# Redesigning a minibinder for BolA, contact by contact

The target is the transcriptional regulator BolA from Gammaproteobacteria.

Target sequence: MTQDDMALHNQQRMETLKARLTAALSPAQLNIIDDSQHHAGHASAKGGAHFTIEITSTAFQGKTLVQQHRLVYEAAGDLMDSEIHALSIRSKAG

Starting minibinder sequence: PSADELVERIARRFRIDELFMRFLVRRVEDETNRRDAREILREYARENGYDEDEEGAEELGDDAMDEEEYEEFLEALREVRAQ

Backbone model:
């Protein structure tokens, strides 16, 4: 039902994203932050789902920052088409 | 589309961090010609805390984006602006 729990849906988005990043990049550190809810409380300025990803992975070794970010986007896949409005990435080789 | 929407669209198309893309777009908009990609990336590194001295900023700038990636970025930016 489209009137079902939006919080459950957003949590499922984050769980899916986490599973995809884990499978693709085997991160040593992974944290996903929902920025649209982190500061909003009940503020009117919601732009839709915005996630910040903090990720450390040996898959990033020897890669440019652009290449590291693109690996994150590839792992997210079709979530970027309809589920995620914006993405901030803090990647580290590790 | 607003400037923020434009940055979000390009960041998705080029598939990089939105803040990184916002920084790149702003710096290129101040020029009518191609810019040195290393200088742009050093400025990004300093503003985002990747580095606390010039030596580290130069190293990150050298490794953040290679020349082929920068040319790809300029082409993507040009295509989005033409719309």
């Amino acid at each position: 039902m489209t009137q079902d729990d939006m919080a459950l849906h957003n949590q499922q988005r984050m769980e899916t994203l986490k599973a995809r990043l884990t499978a693709a990049l085997s991160p040593a550190q992974l944290n996903i932050i929902d920025d649209s809810q982190h500061h909003a409380g009940h503020a009117s300025a919601k732009g839709g789902a915005h996630f910040t990803i903090e990720i450390t992975s040996t898959a990033f070794q020897g890669k440019t920052l652009v290449q590291q970010h693109r690996l994150v986007y590839e792992a997210a896949g079709d979530l970027m088409d309809s589920e995620i409005h914006a993405l901030s990435i803090r990647s580290k080789a590790g | 589309p607003s400037a923020d929407e434009l940055v979000e669209r390009i960041a998705r198309r080029f598939r990089i961090d939105e803040l990184f893309m916002r920084f790149l777009v702003r710096r290129v908009e101040d020029e009518t010609n191609r810019r040195d990609a290393r200088e742009i990336l050093r400025e990004y590194a300093r503003e985002n805390g990747y580095d606390e001295d010039e030596e580290g900023a130069e190293e990150l700038g050298d490794d953040a984006m290679d020349e082929e990636e920068y040319e790809e970025f300029l082409e993507a930016l040009r295509e989005v602006r033409a719309q």

Nothing here was measured: the complexes are computer models, and every effect on binding was predicted by scoring those modelled interfaces.

## Helix 1 and the outlying contacts

The first candidate carried two substitutions, arginine 12 to tyrosine and leucine 19 to tyrosine. It was predicted to bind about as well as the starting design, which stayed the working design. Arg12, in helix 1, had used its side chain to hydrogen-bond the backbone of the target's Met80 and His85; Tyr12 packed against Met80 instead. Leu19, in helix 2, had only grazed the target's Ser88, and Tyr19 found no lasting contact. One plausible reading is that the new aromatic contact made up for the lost polar ones.

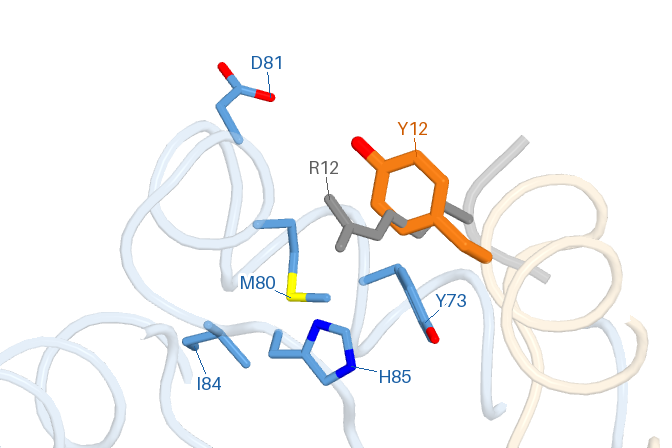
Arginine 12 to tyrosine, with the old side chain in gray, the new one in orange and target residues including Tyr73, Met80 and His85 in blue. Dashes in these pictures mark polar contacts in a single prediction; only those that persist from model to model count as bonds in the text.

The next candidate combined glutamate 8 to asparagine with glutamate 69 to alanine. It was expected to hurt binding and was set aside. In the working design, Glu8 in helix 1 hydrogen-bonded the target's His85, while Glu69 in helix 5 hydrogen-bonded Thr64 and Gln67 and lay against Thr64 and Val66. The model could not place the variant reliably, so its new contacts are unknown. Alanine cannot form Glu69's side-chain hydrogen bonds, which may have contributed, but the two changes were not separated.

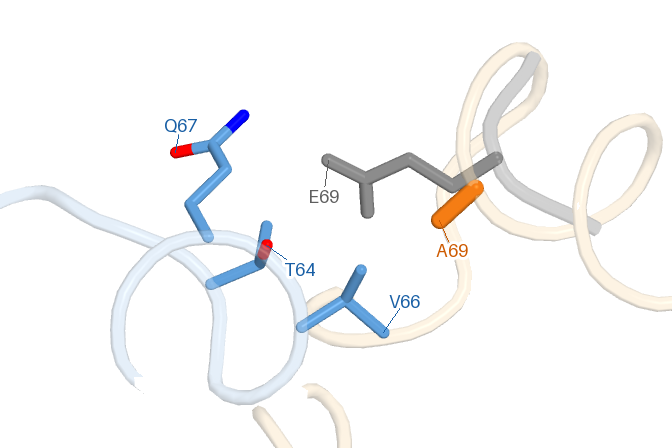
Glutamate 69 to alanine, with the variant laid onto the earlier design's pose near the target's Thr64, Val66 and Gln67.

Asparagine 48 to valine was then tried together with glutamate 72 to asparagine. This candidate was less likely to bind, by the model, and the working design was kept. Asn48, in helix 3, had made only slight contact with the target's Arg90, whereas Glu72, in helix 5, formed a salt bridge with Arg70. Asparagine has no charge with which to keep that bridge, a possible part of the loss. Again, no dependable pose showed what replaced these contacts.

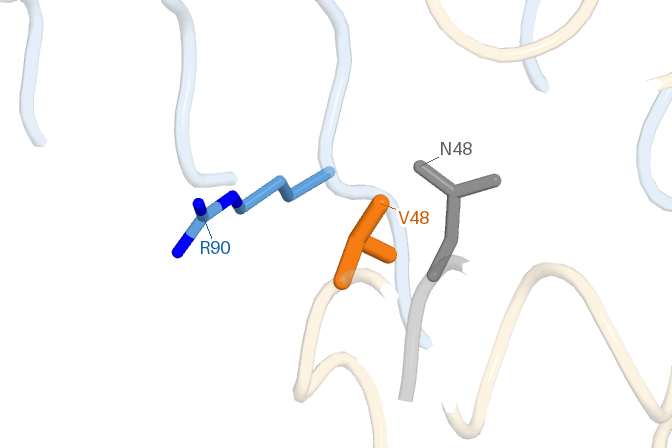
Asparagine 48 to valine, beside the target's Arg90.

## The loop after helix 1 and the start of helix 2

Arginine 15 to glutamine and leucine 19 to valine came next, and the prediction was essentially unchanged. The working design therefore stood. Arg15, in the loop after helix 1, packed against the target's Tyr73 but also sat close to Arg70, which has the same charge. Gln15 kept the Tyr73 contact without the charge clash, and Val19 touched Ser88 as lightly as leucine had. Tyr50 of the binder also gained a contact with the target's Leu65. Why none of this moved the prediction is not clear from the contacts.

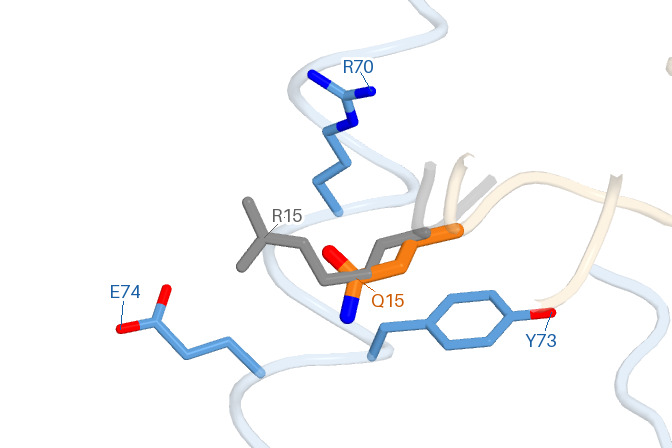
Arginine 15 to glutamine, with the target's Arg70, Tyr73 and Glu74.

The following candidate changed glutamate 18 to valine and phenylalanine 20 to leucine, both in helix 2. The pair was predicted to stabilize the complex, and it became the working design. Residue 18 kept its backbone-to-backbone hydrogen bond with the target's Leu87, and the valine side chain now packed against Leu87 as well. Phe20 had lightly touched Val66 and His69; Leu20 packed against Leu65. Swapping a charged side chain for a greasy one beside Leu87 probably helped, though the share owed to each substitution is unknown.

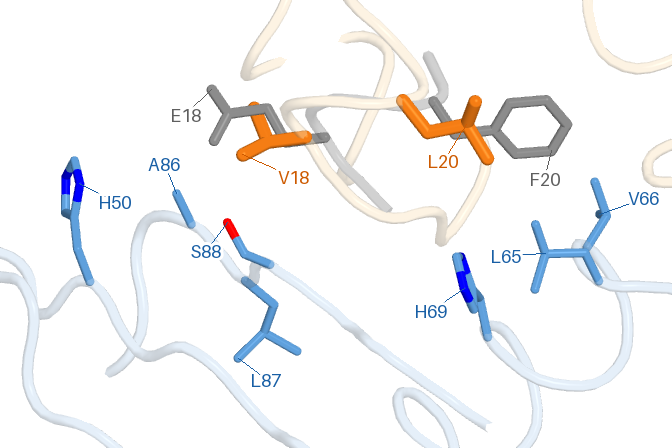
Glutamate 18 to valine and phenylalanine 20 to leucine, with target residues including Leu65, Val66, His69 and Leu87.

Isoleucine 16 to alanine and leucine 41 to methionine were introduced together. The candidate was expected to help by a large margin, and both substitutions were carried forward. Ile16, in the loop, had packed against the target's Val66 and His69; Ala16 gave up that packing but kept its backbone hydrogen bond to Tyr73. Residue 41, in helix 3, had no steady target contact before or after. Asn48 gained a backbone hydrogen bond to Arg90. Perhaps the smaller side chain let the loop sit more comfortably, since the contact count alone does not explain so large a gain.

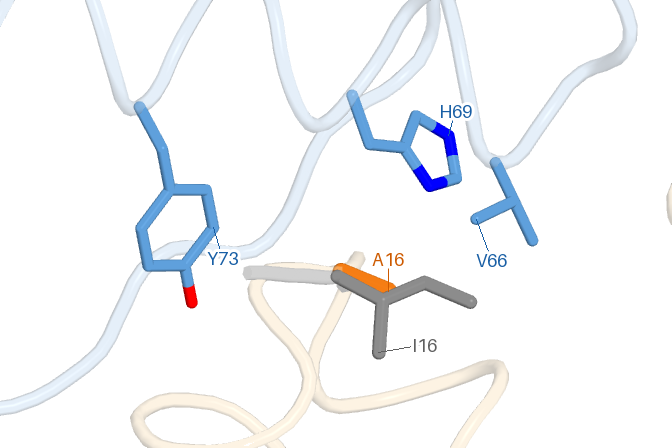
Isoleucine 16 to alanine, near the target's Val66, His69 and Tyr73.

## Helix 4 and its junction with helix 5

Glutamate 54 to aspartate and aspartate 63 to leucine, both in helix 4, made up the next candidate. It was predicted to destabilize the complex severely, so neither was kept. Residue 54 had no steady target contact in either version, and Leu63 retained the backbone-to-backbone hydrogen bond with the target's Leu65. The losses lay elsewhere: Ala11's backbone hydrogen bond to Tyr73, Arg12's hydrogen bond to His85 and Val18's packing against Leu87. Putting a greasy side chain in place of a charged one at 63 may have disturbed the binder, but the contacts do not prove it.

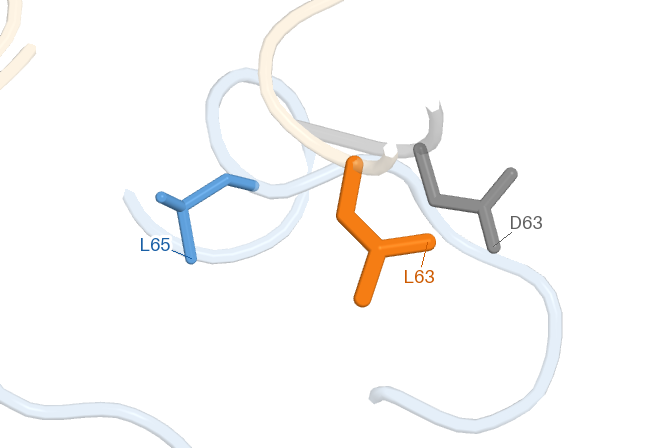
Aspartate 63 to leucine, beside the target's Leu65.

Alanine 64 to leucine was paired with glutamate 72 to tryptophan. The model saw no real difference, and the working design remained in place. Leu64, in the loop before helix 5, kept alanine's backbone hydrogen bonds with the target's Leu65 and Val66 and its packing against Leu65. Trp72 lost the salt bridge with Arg70 and only brushed that residue. The tryptophan's large aromatic surface may have offset the missing charge.

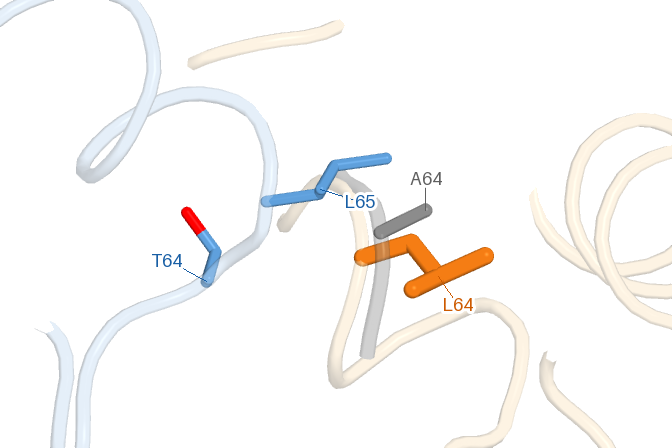
Alanine 64 to leucine, with the target's Thr64 and Leu65.

## The loop revisited, with helices 1 and 2

The next candidate took alanine 16 back to isoleucine and changed valine 18 to glutamate. By the model it was far less likely to bind, and it was dropped. Ile16 regained packing against the target's Val66 and kept its bond to Tyr73, while Glu18 kept only the backbone pairing with Leu87, losing valine's packing against Leu87 and Ser88. The whole pose shifted, and Phe14 came away from Val66 and Arg70. Extra bulk at 16 and a charge at 18 could each have contributed.

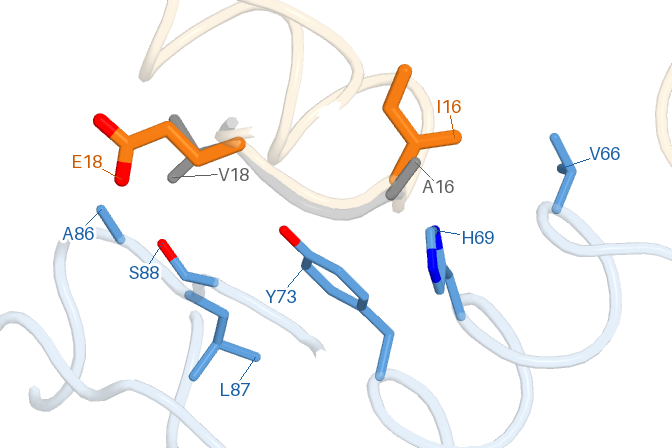
Alanine 16 to isoleucine and valine 18 to glutamate, with target residues including Val66, His69, Tyr73 and Leu87.

Aspartate 4 to glutamate and aspartate 62 to glycine left the prediction roughly level, so the working design did not change. Asp4, at the start of helix 1, had brushed the target's Gly41, and Glu4 made no steady contact. Gly62, in helix 4, touched Lys63 faintly. Elsewhere, Glu59 gained a salt bridge with the target's Lys92, while Asp63 lost its backbone hydrogen bond with Leu65. These gains and losses may simply have balanced.

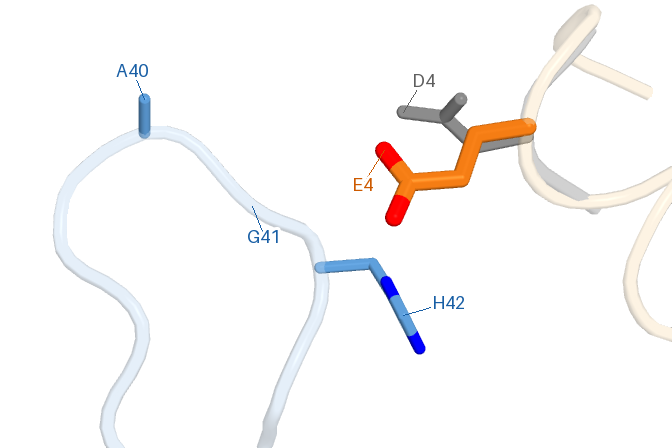
Aspartate 4 to glutamate, near the target's Ala40, Gly41 and His42.

Phenylalanine 14 to tyrosine, in helix 1, was tested with arginine 26 to glutamate, in helix 2. The pair was expected to help, and it entered the working design. Tyr14 kept every listed contact of Phe14: packing against the target's Val66 and Arg70, and a backbone hydrogen bond to Arg70. Residue 26 had no steady target contact either way. Tyrosine keeps the aromatic ring and adds a polar hydroxyl, which may suit this partly charged spot, but the contacts do not show where the gain came from.

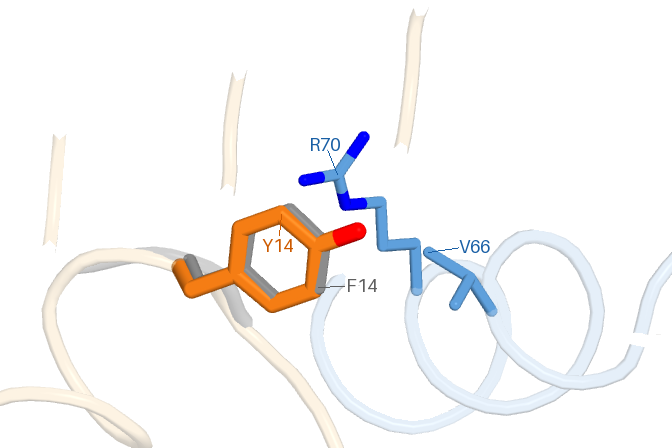
Phenylalanine 14 to tyrosine, with the target's Val66 and Arg70.

## Helix 4 and the neighbouring loops

Valine 7 to isoleucine and glutamate 54 to aspartate formed the next candidate, with no appreciable change predicted. The working design was retained. Residue 7, in helix 1, had no steady target contact in either form. Asp54 formed a salt bridge with the target's Lys92, but Tyr50 lost its packing against Leu65, a trade that may account for the flat result.

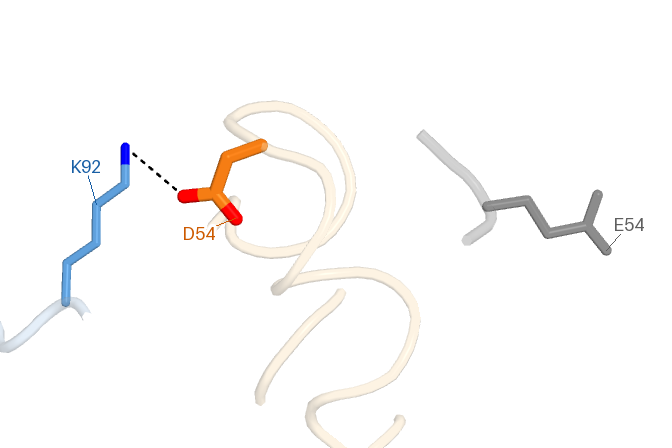
Glutamate 54 to aspartate, with the old binder laid onto the new pose near the target's Lys92.

Glutamate 54 to aspartate appeared again, now with alanine 16 to isoleucine. This candidate was predicted to destabilize the complex badly, and it was rejected. Ile16 kept the backbone hydrogen bond to the target's Tyr73, yet Tyr14 lost its packing against Val66 and Arg70, and Ala11 lost its bond to Tyr73. Since the aspartate had just been tolerated beside isoleucine 7, the bulkier residue at 16 is the likelier cause.

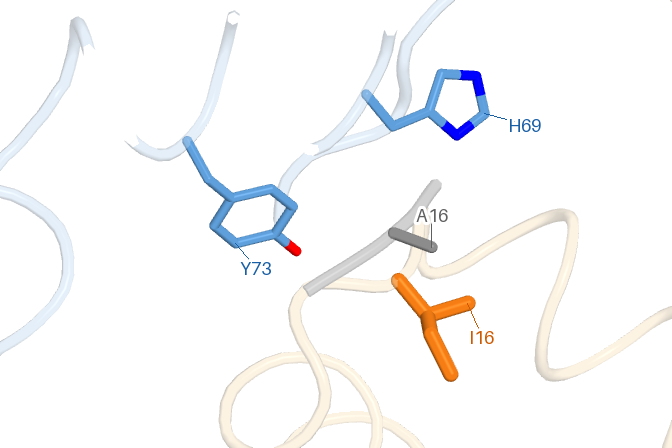
Alanine 16 to isoleucine, with the target's His69 and Tyr73.

The same aspartate substitution at 54 was then joined by alanine 64 to glycine. The candidate was expected to hurt, and the working design stayed. Gly64 lost alanine's backbone bonds with the target's Leu65 and Val66 and its packing against Leu65, touching only Gln67 and Arg70 lightly. Tyr14's packing and Asn48's backbone bond to Arg90 went too. Glycine's added flexibility may have loosened this loop.

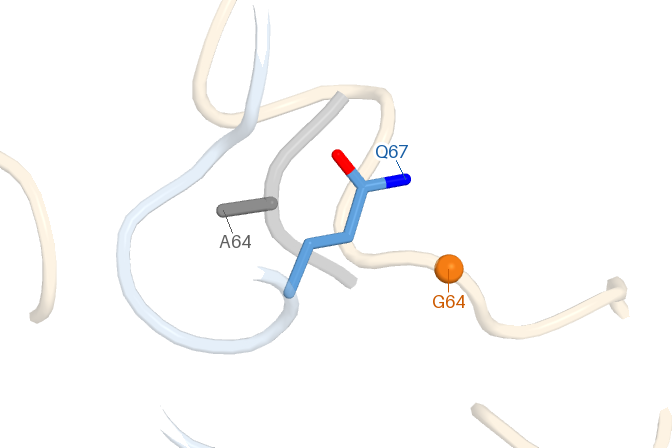
Alanine 64 to glycine, with the old binder laid onto the new pose near the target's Gln67.

## The loop and the helices on either side

Glutamate 8 to alanine and alanine 16 to isoleucine came next. Binding was predicted to be much weaker, and neither was adopted. Ala8 packed against the target's His85 but could not keep glutamate's side-chain hydrogen bond. Ile16 again reached Val66 while Tyr14 lost Val66 and Arg70, and Arg15 moved close to the like-charged Arg70. Bulk at 16 is again a reasonable suspect, with the change at 8 a possible contributor.

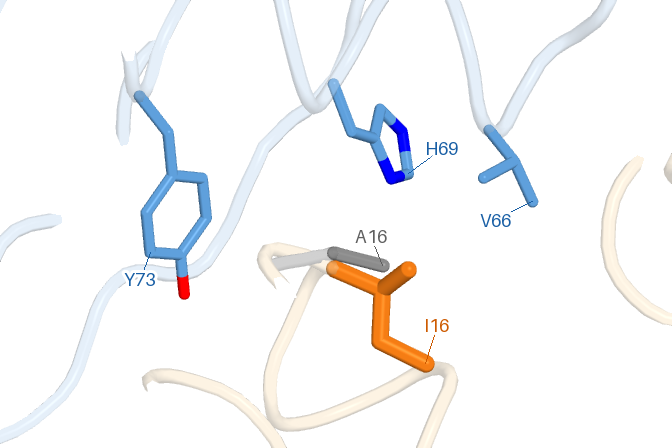
Alanine 16 to isoleucine, with the target's Val66, His69 and Tyr73.

Arginine 15 to tyrosine and aspartate 17 to glutamine altered two loop neighbours. The candidate was far less likely to bind, by the model, and was discarded. Asp17 had bonded through its backbone to the target's His69 and through its side chain to the backbone of Ile89, while packing against His69, Ser88 and Ile89. Arg15 had packed against Tyr73. No trustworthy pose emerged for the variant; losing the compact, charged aspartate may be part of the reason.

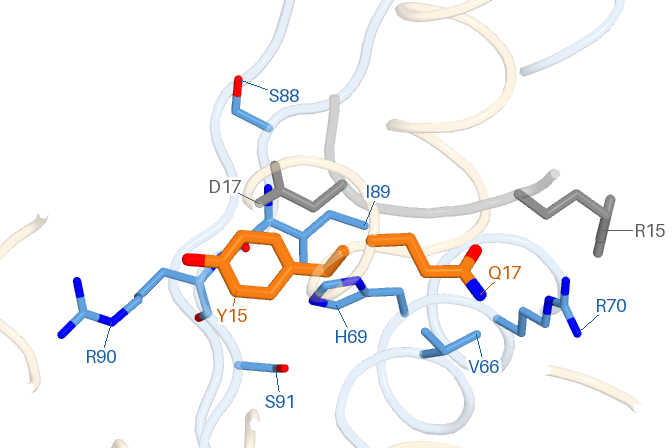
Arginine 15 to tyrosine and aspartate 17 to glutamine, with the variant laid onto the earlier design's pose near target residues including His69, Arg70 and Ile89.

The last candidate paired aspartate 17 to lysine with glutamate 72 to lysine. It was predicted to destabilize the complex strongly, leaving the working design as it was. Both substitutions reversed a charge: one at Asp17, with its contacts to His69 and Ile89, the other at Glu72, the salt-bridge partner of the target's Arg70. Lysine at 72 would be expected to repel Arg70, but the variant had no reliable pose, and the two effects cannot be divided.

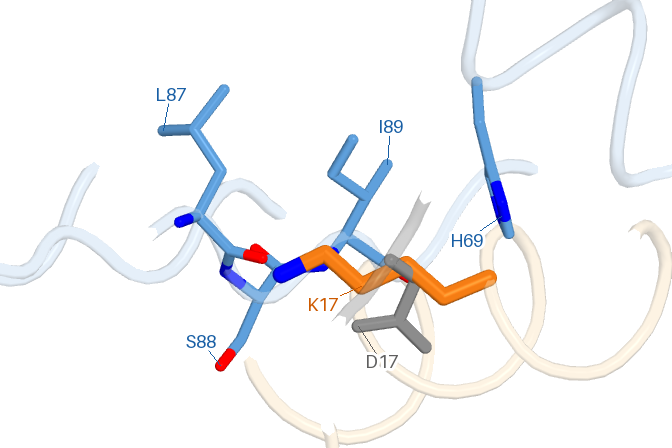
Aspartate 17 to lysine, with the variant laid onto the earlier design's pose near the target's His69, Leu87, Ser88 and Ile89.

The best design overall was thus the one reached with tyrosine 14 and glutamate 26, which also carries alanine 16, valine 18, leucine 20 and methionine 41. It is predicted to bind far better than the starting design.

Final design sequence: PSADELVERIARRYRADVLLMRFLVERVEDETNRRDAREIMREYARENGYDEDEEGAEELGDDAMDEEEYEEFLEALREVRAQ

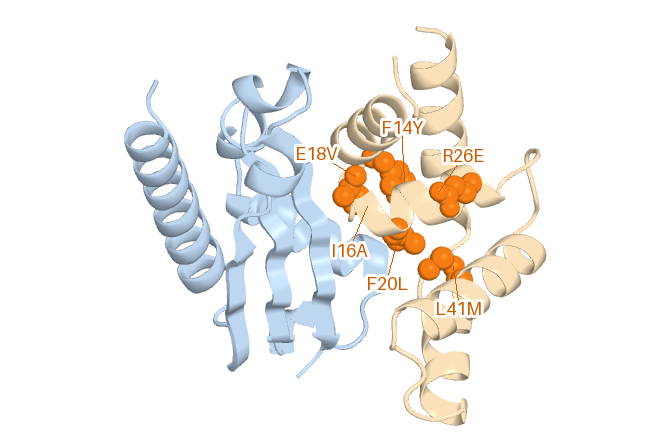
The whole final complex, with the target in pale blue, the binder in pale orange and the side chains that differ from the start as orange spheres.

## What this target wants from a binder

The predictions favor a closely fitted loop after helix 1. Position 16 should be small: alanine came in with a large predicted gain, and isoleucine accompanied a large loss all three times it returned. Aspartate 17 is best left alone, since glutamine and lysine both came with severe losses, though always beside another change. An aromatic residue at 14 suits the target's Val66 and Arg70, with tyrosine tentatively preferred. At 18, a greasy side chain such as valine suits Leu87 better than glutamate appears to.

At the other end of the site, position 64 accepted alanine or leucine against the target's Leu65, but probably not glycine. Glutamate 69 is worth keeping for Thr64 and Gln67, and glutamate 8 for His85, though neither was tested alone. Near Arg70, position 72 tolerated glutamate or tryptophan; lysine there is best avoided. Leucine at 63 is also a poor bet, even though its own contact survived. Positions 12 and 19 were more forgiving.